# Fitting a nanobody to a mixed surface on an SRPBCC family protein

The site on this SRPBCC family protein, from a Chloroflexota bacterium, posed a problem of mixed chemistry. Leucine, proline and phenylalanine lay among charged side chains and exposed backbone, so a binder had to cover greasy surface while compensating any polar groups it cut off from water.

Target sequence: MTKTKFDHITVQNDIHIHASPKSALATLSSPREYPLFLPSQISDFFPSGDGFSCKLSLPLLTETFSLTRTASDNFPVQYTATDQSRLRTLSWELTPESEREIHVRLVITIKKPRGILKTILEPLVLPVHLTQMARDTLWGLKQLLEN

Starting nanobody: QVQLVESGGGLVQAGGSLRLSCAASGNIFKISLMGWYRQTPGSQRELVATITRKKKGKAGNTNYVDSVKGRFTISGDNAKNTVYLQMSSLKPEDTAVYYCNLLSRESPNGPFFYYWGQGTQVTVSS

This is the structural model for those sequences.
């Protein structure tokens, strides 16, 4: 199914990490390692094959989602929804700065809401919470990879 | 070498309670995942509960399979490298061998490994 930009909200955040590209790739490609760095807004983690399922808990967006990793041995590391949740993709981009210095970008796409009231209310509330979730996720990853 | 030792299993009547403990020893990475799985004969191990073990002073995230939510509580004591599973309102279907599990690395930037304890039997009679 082809997604269009009019249907989706894209959230991205970046962080600088003192770690190797290889260790970042290993962690981000391994669903079983995600509970080590995911923030509290994401709970009920269950790994399954090349993917995982979780519960997302944000104001105006509480849902269970399931993702599977696309087949790739390198960056970008991409996960795509396997269910009908609003969370559609989760992608990691990496720019190596040196052997032990990387810049990591997290990109998340989420379907826009259905219903007139949510369409009006969500732009006032949800982007702040999605951005904070993305920031907290990147901070968790930084703590995991640097320590 | 990392070792996990479970304790606290036993026989209990339905509606009763048990507290499982798992002590981890060896070189354990300061950010790790500990938890409990259970297994009945003829079935695969299933996840029961996990807790993220994080830096001192930070609360770890917990996770529970639906069938135990509200009845089981996982907690940790980072000073003792120990996690606990408080099991309440036990049912006969909770009867299983309970295994402690650790996901950790042995060196910085090294791979993560699963480590398992030997298991402790929990039997809930009706």
């Amino acid at each position: 199914m082809t997604k269009t930009k009019f249907d989706h909200i894209t959230v991205q955040n970046d962080i600088h990490i003192h770690a190797s590209p290889k260790s970042a790739l290993a962690t981000l490609s391994s669903p079983r390692e995600y509970p080590l760095f995911l923030p509290s807004q994401i709970s009920d983690f269950f790994p399954s094959g090349d993917g995982f399922s979780c519960k997302l808990s944000l104001p105006l967006l509480t849902e269970t989602f399931s993702l599977t990793r696309t087949a790739s041995d390198n960056f970008p590391v991409q996960y795509t929804a396997t269910d009908q949740s609003r969370l559609r993709t989760l992608s990691w981009e990496l720019t190596p700065e040196s052997e032990r210095e990387i810049h990591v970008r997290l990109v998340i796409t989420i379907k826009k809401p259905r219903g007139i009231l949510k369409t009006i209310l969500e732009p006032l509330v949800l982007p702040v919470h999605l951005t904070q979730m993305a920031r907290d996720t990147l901070w968790g990853l930084k703590q995991l990879l640097e320590n | 070498q990392v070792q996990l030792v479970e304790s606290g299993g036993g026989l209990v009547q339905a509606g009763g309670s048990l507290r499982l403990s798992c002590a981890a020893s060896g070189n354990i990475f300061k950010i790790s995942l500990m938890g409990w799985y259970r297994q009945t004969p003829g079935s695969q191990r299933e996840l029961v509960a996990t807790i993220t073990r994080k830096k001192k002073g930070k609360a770890g995230n917990t996770n529970y399979v639906d069938s135990v939510k509200g009845r089981f509580t996982i907690s940790g004591d980072n000073a003792k490298n120990t996690v606990y599973l408080q099991m309440s309102s036990l049912k006969p279907e909770d009867t299983a061998v309970y295994y402690c599990n650790l996901l950790s690395r042995e060196s910085p930037n090294g791979p993560f490994f699963y480590y398992w304890g030997q298991g402790t039997q929990v039997t809930v009679s009706s």

Every structure and outcome here came from prediction, and nothing was measured. Numbering is sequential along each chain and follows no antibody scheme.

At the start, the nanobody's CDR1 lay against target Pro35, Leu36 and the end of the helix carrying Gln143 and Leu144. CDR2 hydrogen-bonded to the backbone of target Pro35, CDR3 covered target Arg32, Glu33 and Leu36, and the framework met the target strand from Asp44 to Phe46. Each mutant was made from the running best, initially the starting nanobody, and all replacements were in the binder.

## Arg105 to Met and Tyr114 to Lys

In CDR3, Arg105 grazed target Leu144 and Asn147, while Tyr114 rested against target Arg32. The double mutant underperformed the start by a wide margin in silico and had no reliable placement on the target. A lysine facing that arginine may have been repelled, though either replacement could have been responsible.

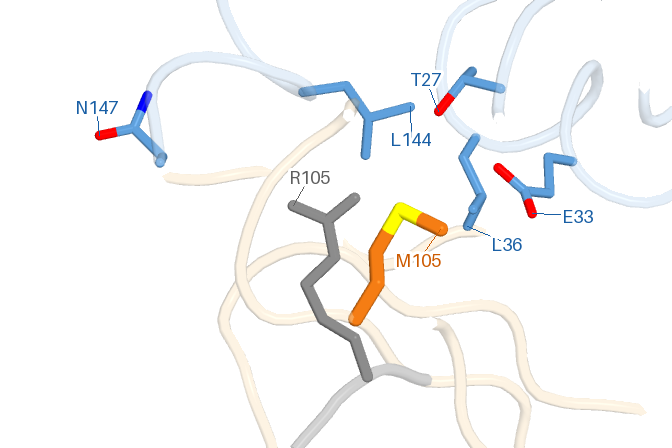
Arg105 to Met, laid onto the earlier pose near target Leu144 and Asn147, with the old side chain gray, the new one orange and target residues blue. Dashes in these pictures mark polar contacts in a single prediction; the description keeps to bonds found in a majority of the models.

## Lys58 to Met

Lys58 in CDR2 had no lasting contact with the target. Its replacement performed about level with the running best and was not kept. Met58 lay against target Gln143, and binder Lys55 gained a hydrogen bond to target Asn147, but these extra contacts apparently added little.

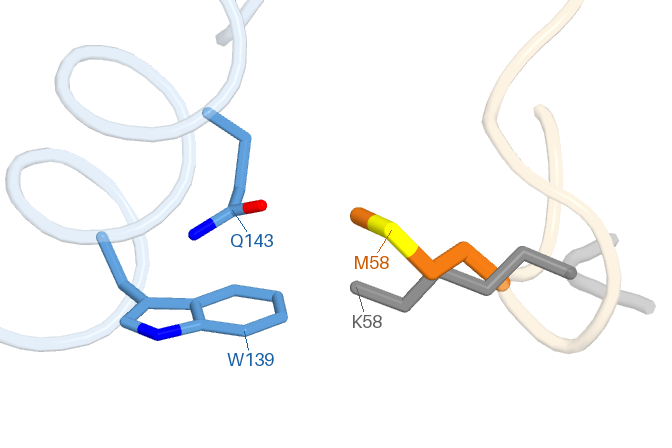
Lys58 to Met, with target Trp139 and Gln143.

## Lys54 to Arg

Lys54, also in CDR2, likewise lacked a steady partner. This mutant outperformed the start in silico and became the running best. Arg54 only brushed target Leu36, but binder Lys30 gained hydrogen bonds to the backbone of target Gln143 and Glu146. The benefit may therefore have been indirect, through a shift in how CDR1 sat.

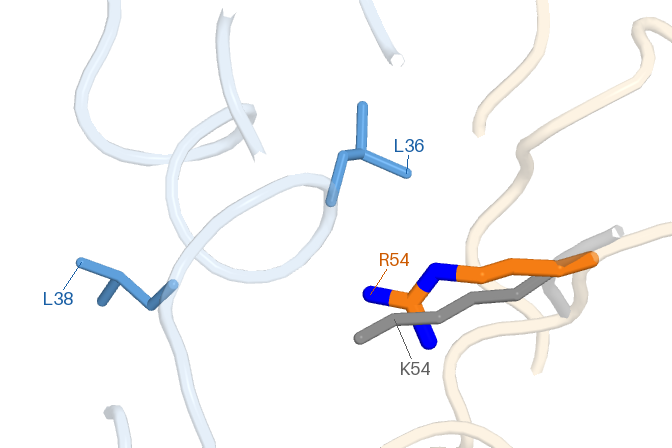
Lys54 to Arg, with target Leu36 and Leu38.

## Leu103 to Trp and Arg105 to Asn

Within CDR3, Leu103 packed against target Arg32 and Glu33, and Arg105 skimmed target Thr27 and Leu144. The pair underperformed heavily in silico, leaving no dependable model of the complex. Tryptophan may have been too bulky for the leucine's space, although losing Arg105 could also have mattered.

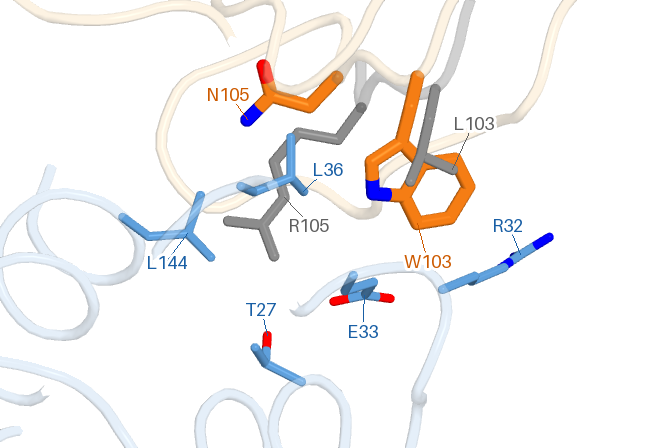
Leu103 to Trp and Arg105 to Asn, laid onto the earlier pose near target Thr27, Arg32, Glu33 and Leu144.

## Phe29 to Leu

Phe29 in CDR1 made only light contact with target Leu144. With leucine there, the nanobody greatly underperformed in silico, and its position on the target became uncertain. So faint a contact did not explain the drop; perhaps the ring supported the shape of CDR1.

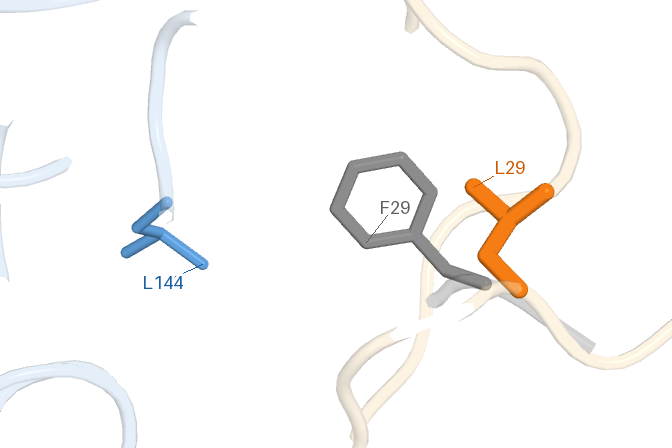
Phe29 to Leu, with target Leu144.

## Ile31 to Leu and Tyr114 to Asn

Ile31 in CDR1 nestled against target Leu36, Gln143 and Leu144, and Tyr114 in CDR3 leaned on target Arg32. The mutant underperformed severely in silico, and no convincing binding mode emerged. Leucine matches isoleucine in size but branches farther from the backbone, which may have spoiled the fit. That effect could not be separated from the change at position 114.

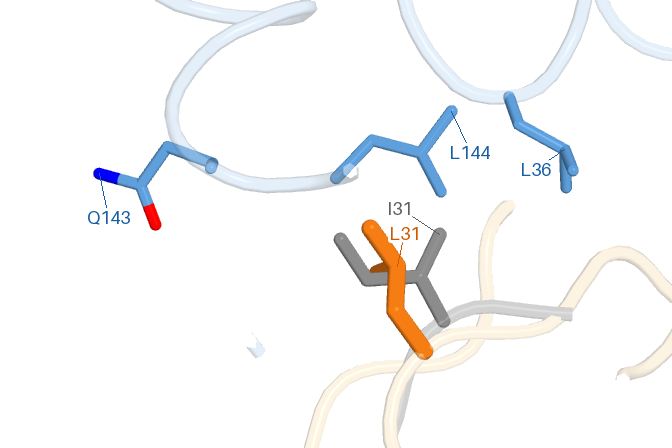
Ile31 to Leu, with target Leu36, Gln143 and Leu144.

## Lys30 to Arg and Tyr114 to Asp

Lys30 in CDR1 hydrogen-bonded to the backbone of target Gln143 and Glu146, while Tyr114 still lay against target Arg32. Together these replacements outperformed the running best in silico, and both were carried forward alongside Arg54.

Arg30 kept the lysine's bonds and added the backbone of target Leu144. Asp114 formed a salt bridge with target Arg32, which also gained a hydrogen bond to binder Asn101. In exchange, binder Ile31 lost its packing against target Gln143, and the backbone of binder Phe112 lost its bond to target Arg32.

Both replacements made chemical sense. Arginine's broad guanidinium group can reach several of the carbonyls left free at the end of a helix, and aspartate complements a positive neighbor. Neither was tried alone, so the credit belonged to the pair.

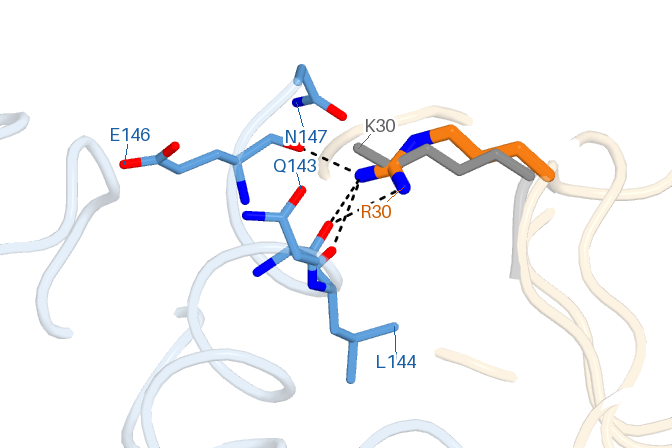
Lys30 to Arg, with target Gln143, Leu144, Glu146 and Asn147.

## Ser32 to Thr and Arg105 to Met

Ser32 in CDR1 grazed target Leu36, and Arg105 in CDR3 lightly touched target Leu144 and Leu145. Against the new running best, this mutant underperformed sharply in silico. Thr32 kept the serine's faint contact, while Met105 had no steady partner. These small differences left the result largely unexplained, although every mutant lacking Arg105 had fared very poorly.

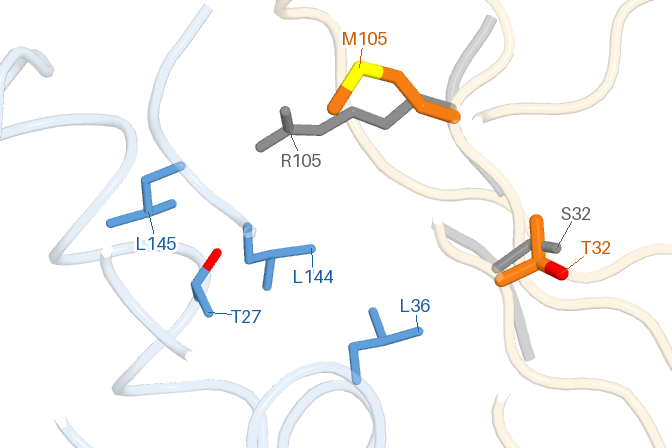
Ser32 to Thr and Arg105 to Met, with target Thr27, Leu36, Leu144 and Leu145.

## Ile31 to Ser and Leu103 to Val

Ile31 in CDR1 spanned target Leu36 and Leu144, and Leu103 in CDR3 covered target Arg32, Glu33 and Leu36. Shortening both gave a mutant that underperformed by a large margin in silico and could not be placed reliably. The likely cost was hydrophobic cover around target Leu36, which both old side chains had touched.

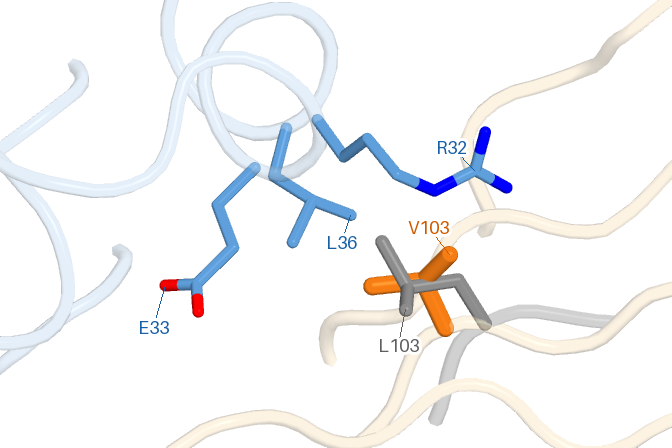
Leu103 to Val, with target Arg32, Glu33 and Leu36.

## Ile31 to Gln and Phe112 to Ser

Ile31 and CDR3's Phe112 both pressed on target Leu36 and Leu144, with the ring also reaching target Glu33. In silico, the mutant strongly underperformed. Gln31 retained only target Leu144, and Ser112 only target Glu33, to which it hydrogen-bonded. Binder Arg105 gained a hydrogen bond to target Thr27 and a salt bridge to target Glu33, but binder Arg30 lost its bonds to the helix end. The new polar contacts apparently could not make up for those bonds and the lost packing.

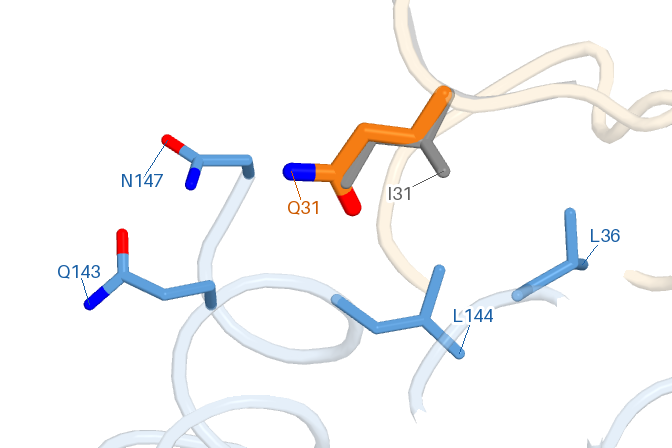
Ile31 to Gln, with target Leu36, Gln143, Leu144 and Asn147.

## Thr52 to Ala

Thr52 in CDR2 hydrogen-bonded to the backbone of target Pro35. The alanine mutant underperformed the running best in silico. Ala52 merely brushed that proline, and since this was a lone replacement, the missing hydroxyl and its bond were the likeliest cause.

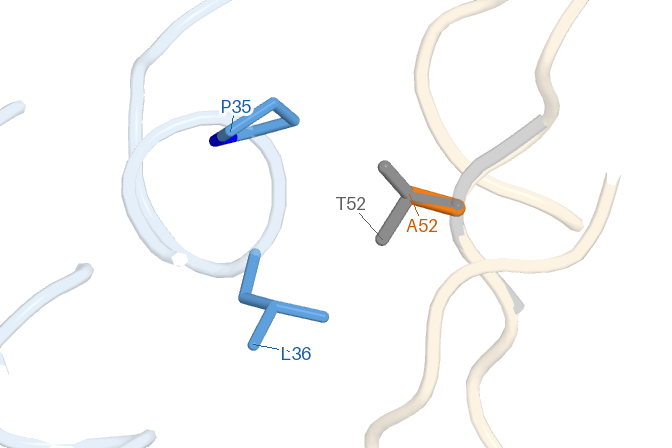
Thr52 to Ala, with target Pro35 and Leu36.

## Ser32 to Met and Asn101 to Gln

Ser32 sat at the edge of target Leu36, while Asn101 in CDR3 hydrogen-bonded to target Arg32. Lengthening both made the design underperform greatly in silico, with no trustworthy pose. Methionine may have crowded CDR1, or glutamine's extra carbon may have carried the amide past its partner.

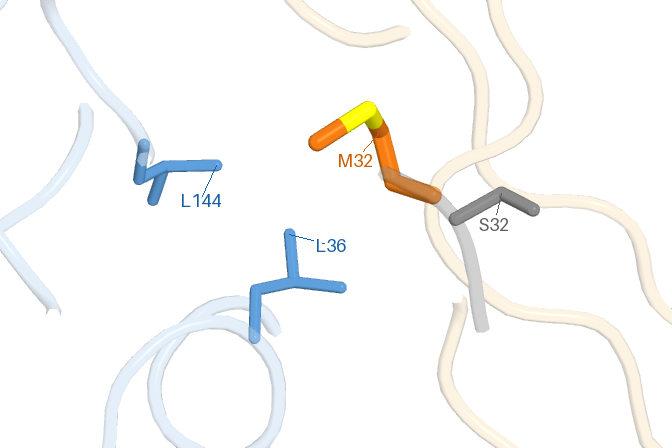
Ser32 to Met, with target Leu36 and Leu144.

## Ile31 to Phe

Here Ile31, which bridged target Leu36 and Leu144, was replaced alone. The result underperformed severely in silico. Phe31 lay against target Gln143 and Leu144 but no longer Leu36, and binder Arg30 lost its hydrogen bonds to the target backbone. Hydrophobicity alone seemed insufficient: isoleucine's shape probably both fitted the leucines and kept its neighbor in position.

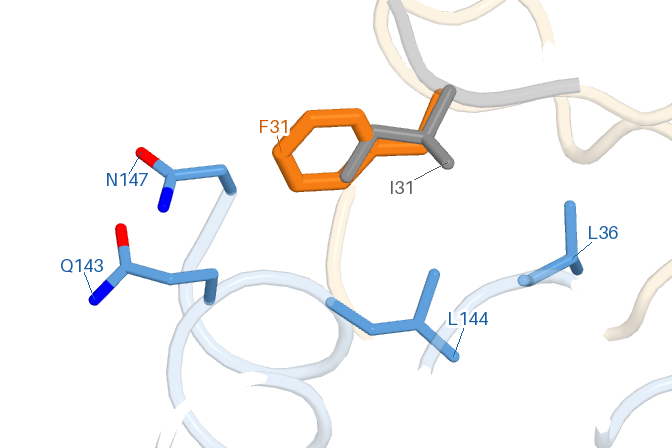
Ile31 to Phe, with target Leu36, Gln143, Leu144 and Asn147.

## Arg30 to Asn and Thr52 to Lys

Both old residues bonded to target backbone, Arg30 at Gln143, Leu144 and Glu146, and Thr52 at Pro35. Their joint replacement underperformed in silico. Asn30 only grazed target Asn147, while Lys52 packed against target Leu36 and bonded to its backbone. Binder Tyr37 also gained a hydrogen bond to target Arg32. Asparagine was probably too short to cap the helix, though replacing Thr52 had already proved costly by itself.

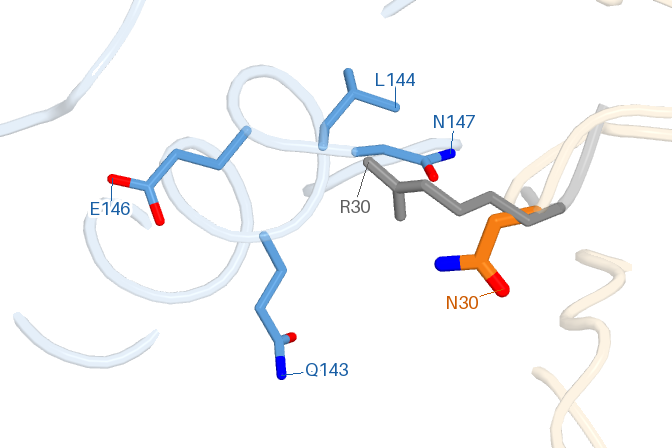
Arg30 to Asn, with target Gln143, Leu144, Glu146 and Asn147.

## Ser32 to Phe and Asn109 to Asp

Ser32 made glancing contact with target Leu36, and Asn109 in CDR3 hydrogen-bonded to target Asn147. This mutant underperformed heavily in silico and yielded no credible complex. The ring may not have fitted, and aspartate would have brought negative charge near the target's acidic C-terminus. Neither explanation was tested separately.

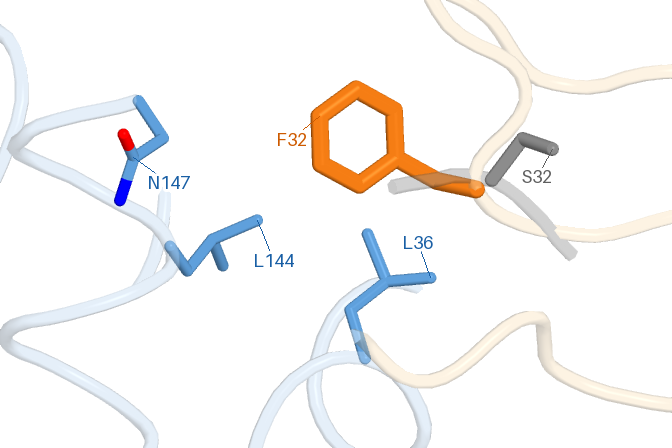
Ser32 to Phe, with target Leu36, Leu144 and Asn147.

## Ile28 to Phe and Ile31 to Asn

In CDR1, Ile28 had no persistent target contact, whereas Ile31 sat against target Leu36 and Leu144. The combination underperformed by a wide margin in silico. Phe28 found no partner, Asn31 only skimmed target Leu36 and Asn147, and binder Arg30 again lost its hold on the helix end. Binder Leu33, Tyr37 and Val65 gained contacts with target Leu36, Arg32 and Phe46, respectively. The resemblance to other position 31 mutants pointed to the lost isoleucine, without clearing Phe28.

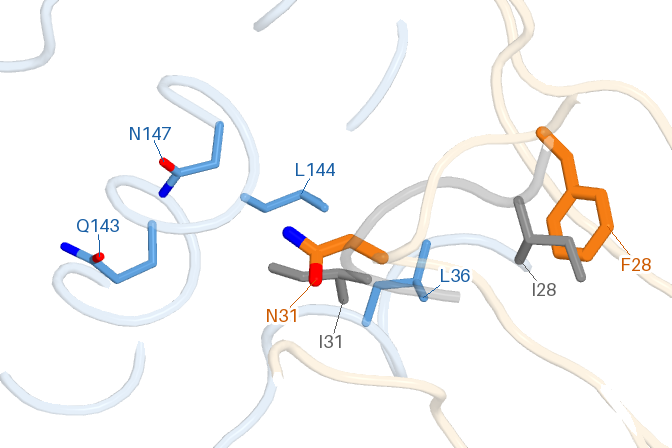
Ile31 to Asn and Ile28 to Phe, with target Leu36, Gln143, Leu144 and Asn147.

## Phe112 to Trp

Phe112 in CDR3 covered target Glu33, Leu36 and Leu144. With the larger ring, the nanobody underperformed in silico. Trp112 kept those contacts and added a hydrogen bond to target Glu33, and binder Arg54 bonded to the backbone of target Leu36. However, binder Leu103 lost its packing against target Glu33 and Leu36, suggesting that tryptophan fitted at a neighbor's expense.

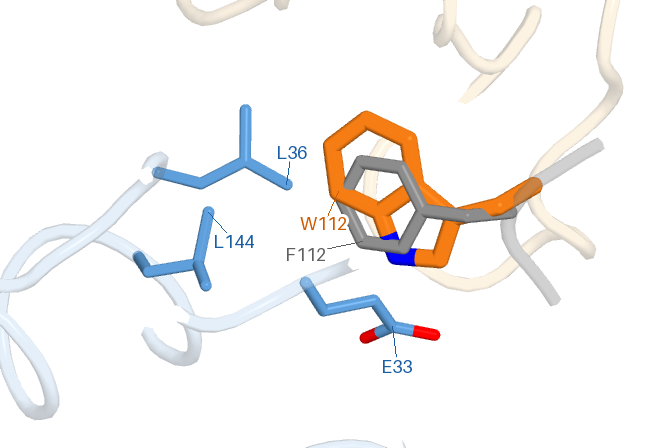
Phe112 to Trp, with target Glu33, Leu36 and Leu144.

## The overall best design

The best design carried Lys30 to Arg, Lys54 to Arg and Tyr114 to Asp. It far outperformed the start in silico, and its interface was predicted with confidence.

Final sequence: QVQLVESGGGLVQAGGSLRLSCAASGNIFRISLMGWYRQTPGSQRELVATITRRKKGKAGNTNYVDSVKGRFTISGDNAKNTVYLQMSSLKPEDTAVYYCNLLSRESPNGPFFDYWGQGTQVTVSS

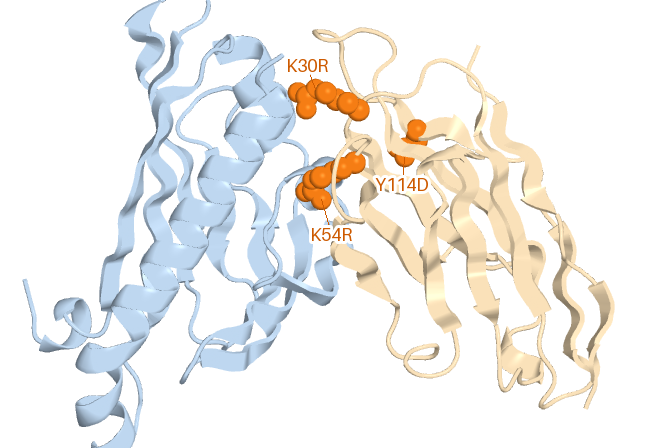
The final complex, with the target pale blue, the binder pale orange and side chains that differ from the start as orange spheres.

## What this target wants from a binder

The predictions favored a closely fitted hydrophobic center, with binder Ile31 and Phe112 over target Leu36 and Leu144, and binder Leu103 alongside. Around it they favored well-matched polar partners: binder Arg30 at the helix end, Thr52 at the backbone of target Pro35, and binder Asp114 and Asn101 facing target Arg32. Arginine was also preferred at binder position 54, perhaps indirectly.

The rest of the modelled interface paired binder Leu33 with target Pro35 and binder Asn109 with target Asn147. Framework residues Leu47, Asn61, Asn63 and Lys69 engaged the target between Leu38 and Phe46 and were never varied. Nor was binder Asp66, which sat close to the like charge of target Asp44.

The predictions argued against reshaping binder Ile31, enlarging Phe112, or removing the ring of Phe29 or the hydroxyl of Thr52. Less certainly, because the evidence came from paired replacements, they discouraged enlarging binder Ser32, replacing Leu103 or Arg105, and putting a positive charge opposite target Arg32. Extra hydrogen bonds were not favored when they came at the cost of the central packing or the cap on the helix.